Interviewer: The target is the bacterial thiosulfate oxidation carrier protein SoxY: MELTRRETLIIGAAALAVAAVPLRARAATVDDLIAEFTGGADVAEGGVELDAPEIAENGNTVPIEVGAEGASAIMVLAAGNPTPPVATFNFGPLSGASRAKTRIRLAGTQDVIAVAKLADGSFARTSKNVKVTIGGCGG

The starting minibinder is: SREEEFDSLEEVEKKYPEYFLNSEIFDVEDDLYEVEGPLIEDGKEKTFILIKKKNRVLLKILD

Structure prediction before any mutation:
């Protein structure tokens, strides 16, 4: 099966990011992950929506929603998880809303971070502290 | 690495009910999108890439 030109670019970018970051990114910090996602560009506060509960009773399945109108991509990180990357959404070029809902696993009380690549190519971020009663089993 | 095709996200969840390390149940406002993230398979952390098209889902699992 052949991938579309857009799908190839997305997959290629992910492969380049892996090749450009030290193997087994166990030492990678949230700052390193953001820098890899943005190519080292400045990241403005605001311009991306992150809807998450203030208190999550069950850290194994915490509902969140992220969105940034016209954004090409949104990366979600769980700053206090053993493995901070949660999911990176890459939206189609015709995506007007650029919104996604998912359920995430949080090992304990921590910041959840959303970083978006906006339509103009700039980057924006927001974060929210989520208090977790029963920690999830995130690896 | 490997690739699998499915008719829907529901079919992915049936085959891989506990597959994504830090996330699950993706609901995206777009007919065409991609999601990338970590998963654990056979005790090893791997990268998933899920590509959603209108009537198909392609799941790639990278070593």
């Amino acid at each position: 099966m052949e991938l579309t030109r857009r799908e190839t670019l997305i997959i290629g970018a992910a492969a380049l990011a892996v090749a450009a970051v030290p193997l087994r990114a166990r030492a990678a910090t949230v700052d390193d992950l953001i820098a890899e996602f943005t190519g080292g560009a400045d990241v403005a506060e605001g311009g991306v929506e992150l809807d998450a509960p203030e208190i999550a009773e069950n850290g194994n399945t915490v509902p969140i929603e992220v969105g940034a109108e016209g954004a090409s991509a949104i990366m979600v990180l769980a700053a206090g998880n053993p493995t901070p990357p949660v999911a990176t959404f890459n939206f189609g070029p015709l995506s007007g809303a650029s919104r996604a809902k998912t359920r995430i696993r949080l090992a304990g009380t921590q910041d959840v971070i959303a970083v978006a690549k906006l339509a103009d190519g700039s980057f924006a971020r927001t974060s929210k502290n989520v208090k977790v009663t029963i920690g999830g089993c995130g690896g | 690495s490997r690739e699998e095709e499915f008719d829907s996200l529901e079919e992915v969840e049936k085959k891989y009910p506990e597959y994504f390390l830090n996330s699950e149940i993706f609901d995206v406002e777009d007919d065409l999108y991609e999601v990338e993230g970590p998963l654990i398979e056979d005790g090893k952390e791997k990268t998933f890439i899920l590509i959603k098209k209108k009537n198909r889902v392609l799941l790639k699992i990278l070593d």

Designer: All the structures and outcomes here are a model's predictions, plausible but unconfirmed by experiment.

Interviewer: The first trial puts isoleucine in place of Val28 and aspartate in place of Glu29, in a binder loop. What happens?

Designer: It ranks far worse. Val28 packs against the target's Phe89 and Phe91, while Glu29 makes a backbone hydrogen bond with its Arg99. The variant has no reliable pose, so the cause is unclear. The starting design remains the template for further swaps.

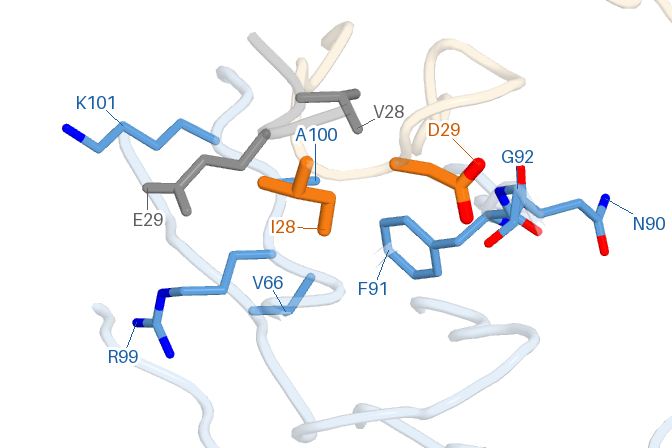
Isoleucine and aspartate in place of Val28 and Glu29, overlaid on the earlier pose near target Phe91 and Arg99, with old side chains gray, new ones orange and target residues blue. Only one of the repeated predictions is pictured each time, with dashes for its possible hydrogen bonds; the discussion ignores those that don't recur across predictions.

Interviewer: And glutamate in place of Val28, with lysine in place of Glu29?

Designer: That is predicted to diminish binding. The binder docks differently, with Glu28 finding no lasting contact and Lys29 just grazing the target's Arg105. A charge probably suits the two phenylalanines poorly, though the swaps aren't separated.

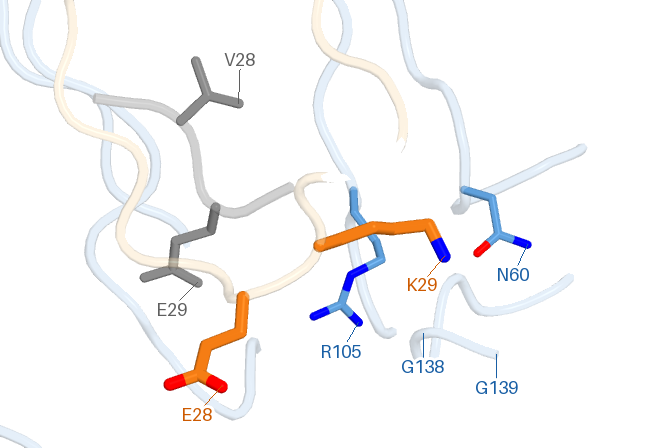
Glutamate and lysine in place of Val28 and Glu29 near target Arg105, with the old binder overlaid on the new pose.

Interviewer: What about glutamate in place of Asp27 and lysine in place of Pro38?

Designer: The pair ranks better and becomes the template. Position 27 keeps its backbone bond to the target's Lys101, and binder Ile25 gains one to Thr102. Yet Lys38, on the binder's second strand, only brushes the target's Thr83 and Pro85, where proline packed, and binder Glu24 loses its salt bridge to Arg105. The contacts don't readily explain the gain.

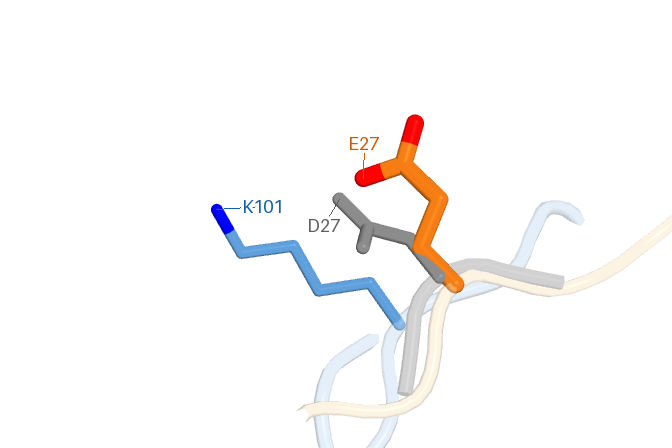
Glutamate in place of Asp27, beside target Lys101.

Interviewer: Next, proline in place of Phe26, in the loop?

Designer: The design is predicted to bind more weakly. Phenylalanine rests on the target's Phe89 and Thr102, whereas proline meets Ala87, Thr102 and Ile104 in a different pose. Here the ring may help position the loop.

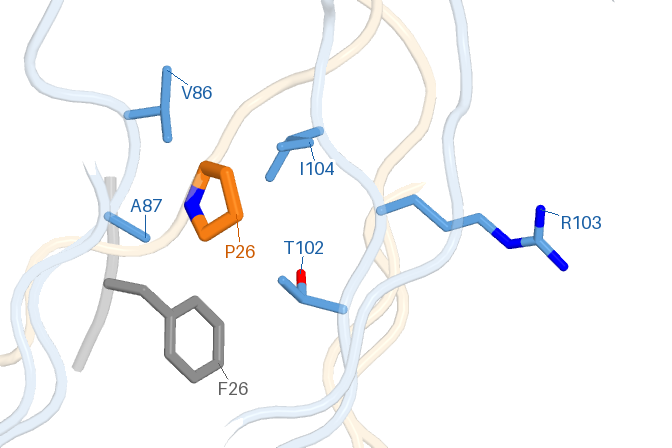
Proline in place of Phe26 near target Ala87, Thr102 and Ile104, with the old binder overlaid on the new pose.

Interviewer: Tyrosine in place of Leu21, with threonine in place of Glu24?

Designer: Predicted binding drops sharply. Leucine packs on the target's Thr83 and Gly139, but tyrosine merely skims Arg105. Threonine keeps glutamate's backbone bonds but, perhaps being too short, loses the hydrogen bond to target Thr61 and the packing on Arg103. The pose shifts, and binder Phe20 and Ser23 also let go of Arg105.

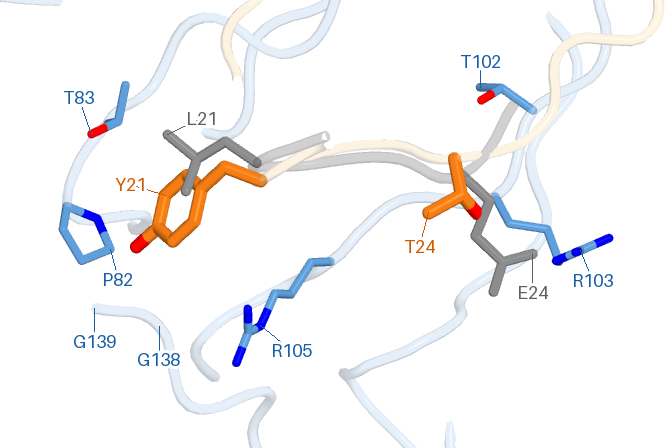
Tyrosine and threonine in place of Leu21 and Glu24, near target Thr83, Arg103 and Arg105.

Interviewer: What if proline returns in place of Lys38?

Designer: That ranks far worse. The binder docks another way, taking position 38 from the target's Thr83 and Pro85 to Gly96 and Ala97. So lysine matters alongside Glu27, despite its light contact. Proline may strain the strand, although the starting design accommodates it.

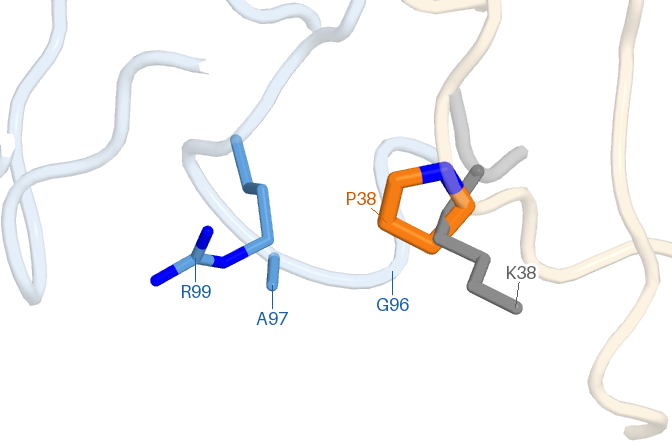
Proline in place of Lys38 near target Gly96 and Ala97, with the old binder overlaid on the new pose.

Interviewer: On the same strand, aspartate in place of Leu32?

Designer: This swap is predicted to boost binding and joins the template. Both residues make the same backbone bond to the target's Gly92. The gains lie nearby: binder Val28 reaches Ala100, and binder Asp30 packs on Phe91 and bonds to Ser98's backbone. Aspartate may help the adjoining loop settle.

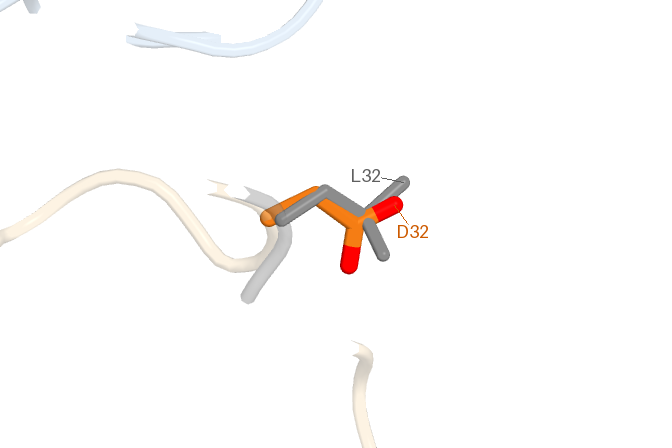
Aspartate in place of Leu32, with no target residue near enough to draw.

Interviewer: Now glutamate in place of Phe20, phenylalanine in place of Leu21 and glycine in place of Ser23?

Designer: Together they rank far worse. All three original loop residues make backbone bonds with the target's Arg105, and Leu21 also packs on Thr83, Gly138 and Gly139. No dependable pose emerges. Glycine could loosen the loop, but no single swap can be blamed.

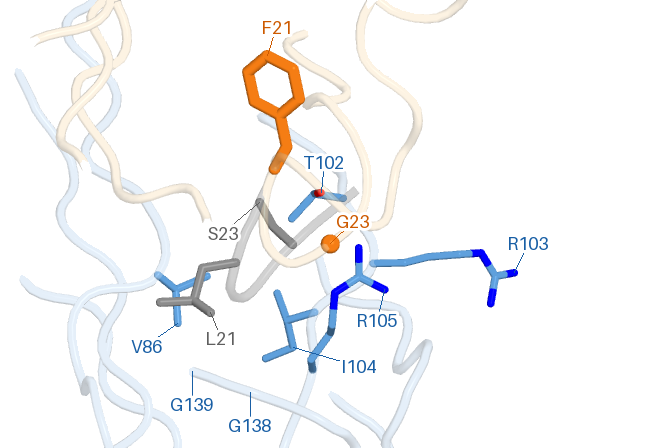
Phenylalanine and glycine in place of Leu21 and Ser23, overlaid on the earlier pose near target Arg105 and Gly139.

Interviewer: Valine in place of Glu34, and tyrosine in place of Glu36?

Designer: The variant is predicted to bind far more weakly. These strand glutamates pair backbone to backbone with the target's Asn90 and Thr88. Valine and tyrosine generally suit strands, yet the model settles on no pose, so the contacts leave this unexplained.

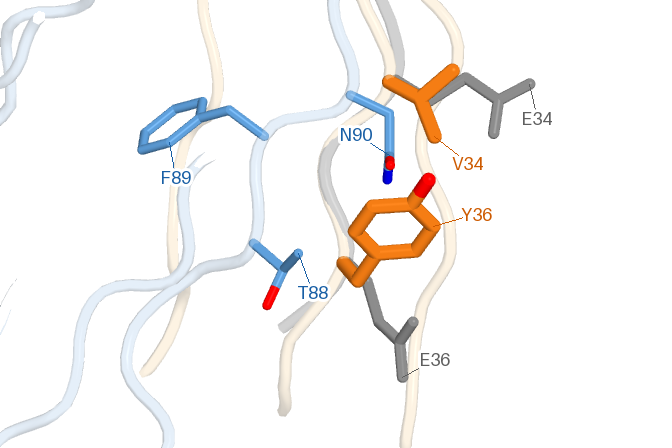
Valine and tyrosine in place of Glu34 and Glu36, overlaid on the earlier pose beside target Thr88 and Asn90.

Interviewer: How about tyrosine in place of Phe20, aspartate in place of Glu29 and tyrosine in place of Glu45?

Designer: That trial ranks far worse. Tyr20 loses the backbone bond to the target's Arg105, and Asp29 holds Arg99 but leaves Ala97. On the binder's third strand, Tyr45 trades a hydrogen bond and packing at target Thr83 for similar contacts at Gly139. Binder Ser23, Phe26 and Val28 each shed a contact too, suggesting a widely loosened loop.

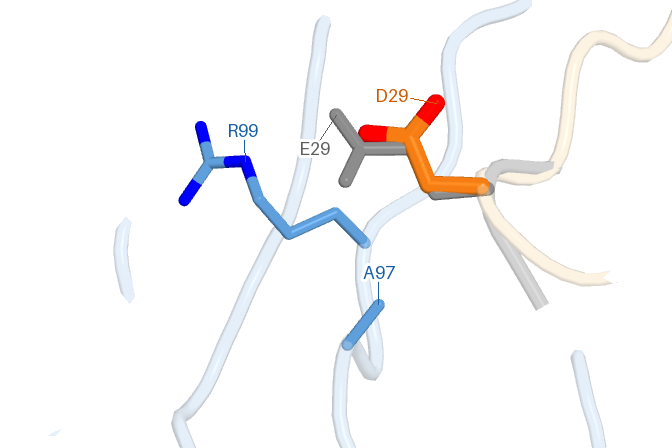
Aspartate in place of Glu29, near target Ala97 and Arg99.

Interviewer: Isoleucine in place of Val28, with proline in place of Lys38?

Designer: This is predicted to diminish binding greatly. In a changed pose, position 28 leaves the target's Phe89, Phe91 and Ala100, and Pro38 lands on Gly96, Ala97 and Arg99. Proline alone causes a similar move, so it is the likelier culprit.

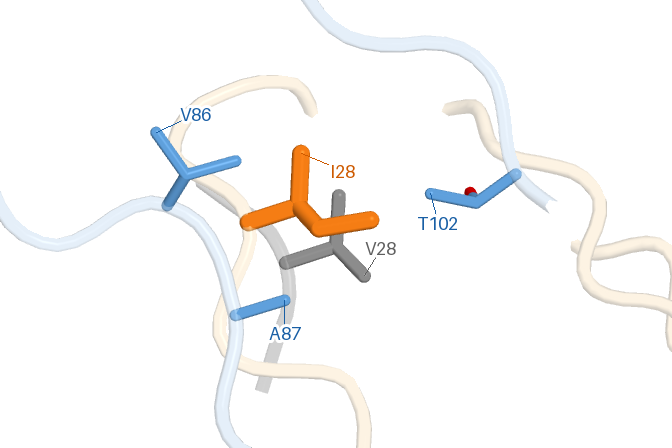
Isoleucine in place of Val28 near target Val86, Ala87 and Thr102, with the old binder overlaid on the new pose.

Interviewer: And proline in place of Phe26, isoleucine in place of Val28 and phenylalanine in place of Leu39?

Designer: The trio ranks better, and all three enter the template. Pro26 keeps only the target's Phe89, Ile28 covers the same hydrophobic patch as valine, and position 39 has no lasting target contact either way. Binder Glu24 regains its Arg105 salt bridge and Lys38 packs on Thr83, while binder Ser23, Ile25 and Glu29 lose backbone bonds. Since Pro26 alone ranks worse in an earlier template, context seems to matter, and credit can't be assigned.

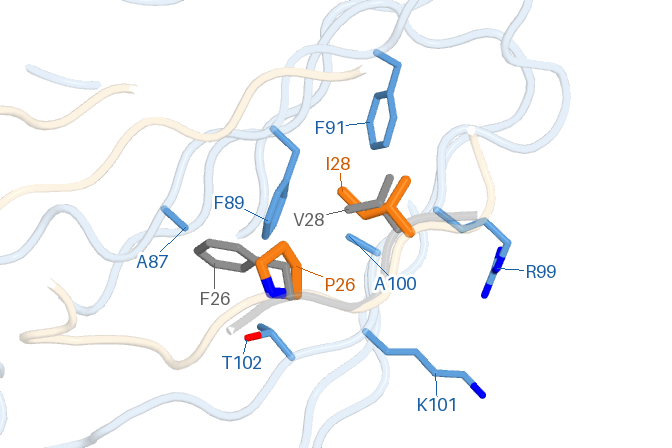
Proline and isoleucine in place of Phe26 and Val28, near target Phe89, Phe91 and Ala100.

Interviewer: Leucine in place of Asn22, with tryptophan in place of both Ile28 and Lys38?

Designer: The design is predicted to bind much more weakly. Asn22's side chain hydrogen-bonds to the target's Asn81 and the backbones of Thr83, Pro85 and Gly139, which leucine's cannot do. The binder docks differently, with Leu22 on target Phe89, Trp38 by Gly96, Arg99 and Lys101, and Trp28 lacking a steady partner. Lost bonds and added bulk may both contribute.

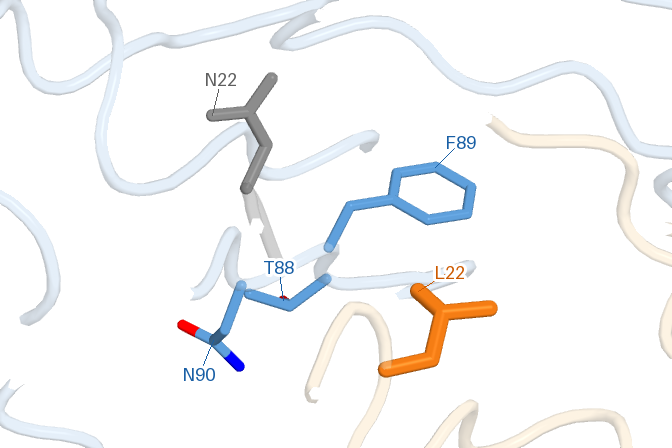
Leucine in place of Asn22 near target Phe89, with the old binder overlaid on the new pose.

Interviewer: Asparagine in place of Ser23, and serine in place of Val35?

Designer: They rank far worse. Ser23 sits against the target's Ile104 and Val35 against its Phe89. With no trustworthy pose I can only infer that asparagine crowds its spot, or that serine removes useful hydrophobic packing.

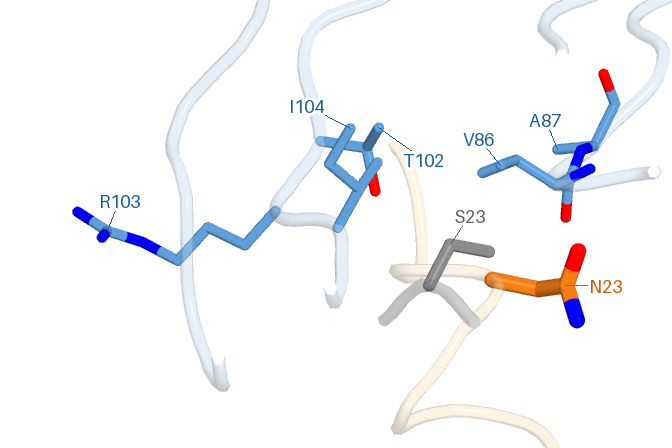
Asparagine in place of Ser23, overlaid on the earlier pose near target Val86 and Ile104.

Interviewer: Glutamate in place of Asp30, in the loop?

Designer: It ranks about the same, so the template stays. Both acids hydrogen-bond to the target's Ser95. The longer glutamate gives up packing there and reaches the backbones of Ala97 and Ser98, apparently an even trade.

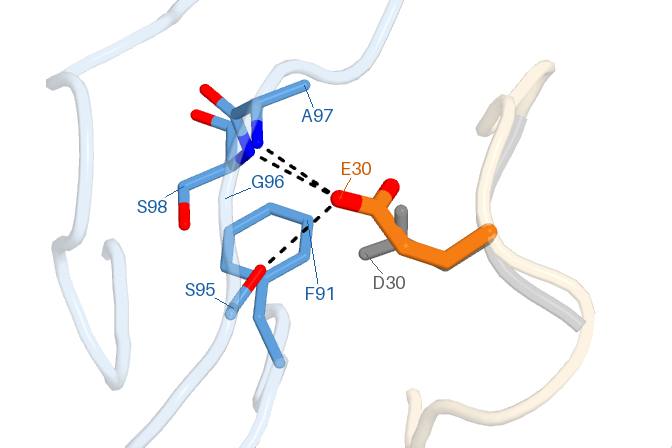
Glutamate in place of Asp30, near target Ser95, Ala97 and Ser98.

Interviewer: And tyrosine in place of Pro26?

Designer: Predicted binding is essentially unchanged, and proline stays. Tyrosine keeps the target's Phe89 and adds Thr102, but binder Lys38 loses its packing on Thr83, which may offset that.

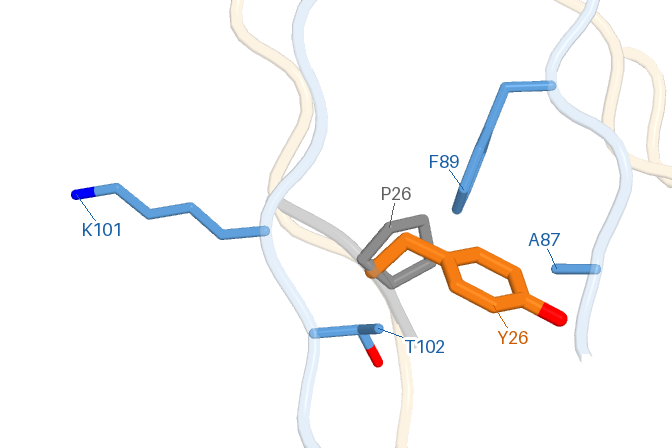
Tyrosine in place of Pro26, near target Phe89 and Thr102.

Interviewer: Which design comes out best?

Designer: The template carrying Pro26, Glu27, Ile28, Asp32, Lys38 and Phe39. It ranks far better than the start, with a confidently predicted interface: SREEEFDSLEEVEKKYPEYFLNSEIPEIEDDDYEVEGKFIEDGKEKTFILIKKKNRVLLKILD

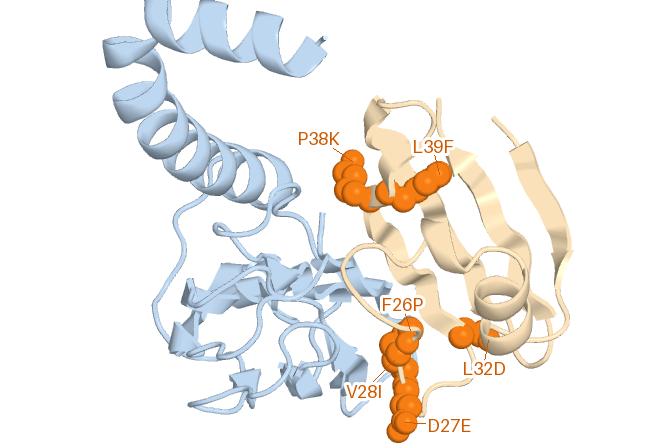
The final complex, with the target pale blue, the binder pale orange and side chains that differ from the start as orange spheres.

Interviewer: So what does this target want from a binder?

Designer: The predictions favor backbone pairing along two target strands: binder Glu34 and Glu36 with Asn90 and Thr88, and binder Asn22, Glu24 and Glu27 with Arg105, Arg103 and Lys101. They favor modest hydrophobic side chains at binder positions 28 and 35 against target Phe89, and leucine at 21 against Thr83. Polar anchors include the binder's Asn22, with its hydrogen-bond network, and Glu24, which reaches target Thr61 and Arg105. Aspartate at 32 and lysine at 38 appear to help indirectly. In the best design, position 30 accepts either acid, and 26 either proline or tyrosine.

The predictions disfavor proline at 38 once Glu27 is present. Less certainly, because these swaps come in groups, they argue against charge or great bulk at 28, aspartate at 29, replacing Glu34 and Glu36, and reworking the binder loop from 20 to 24.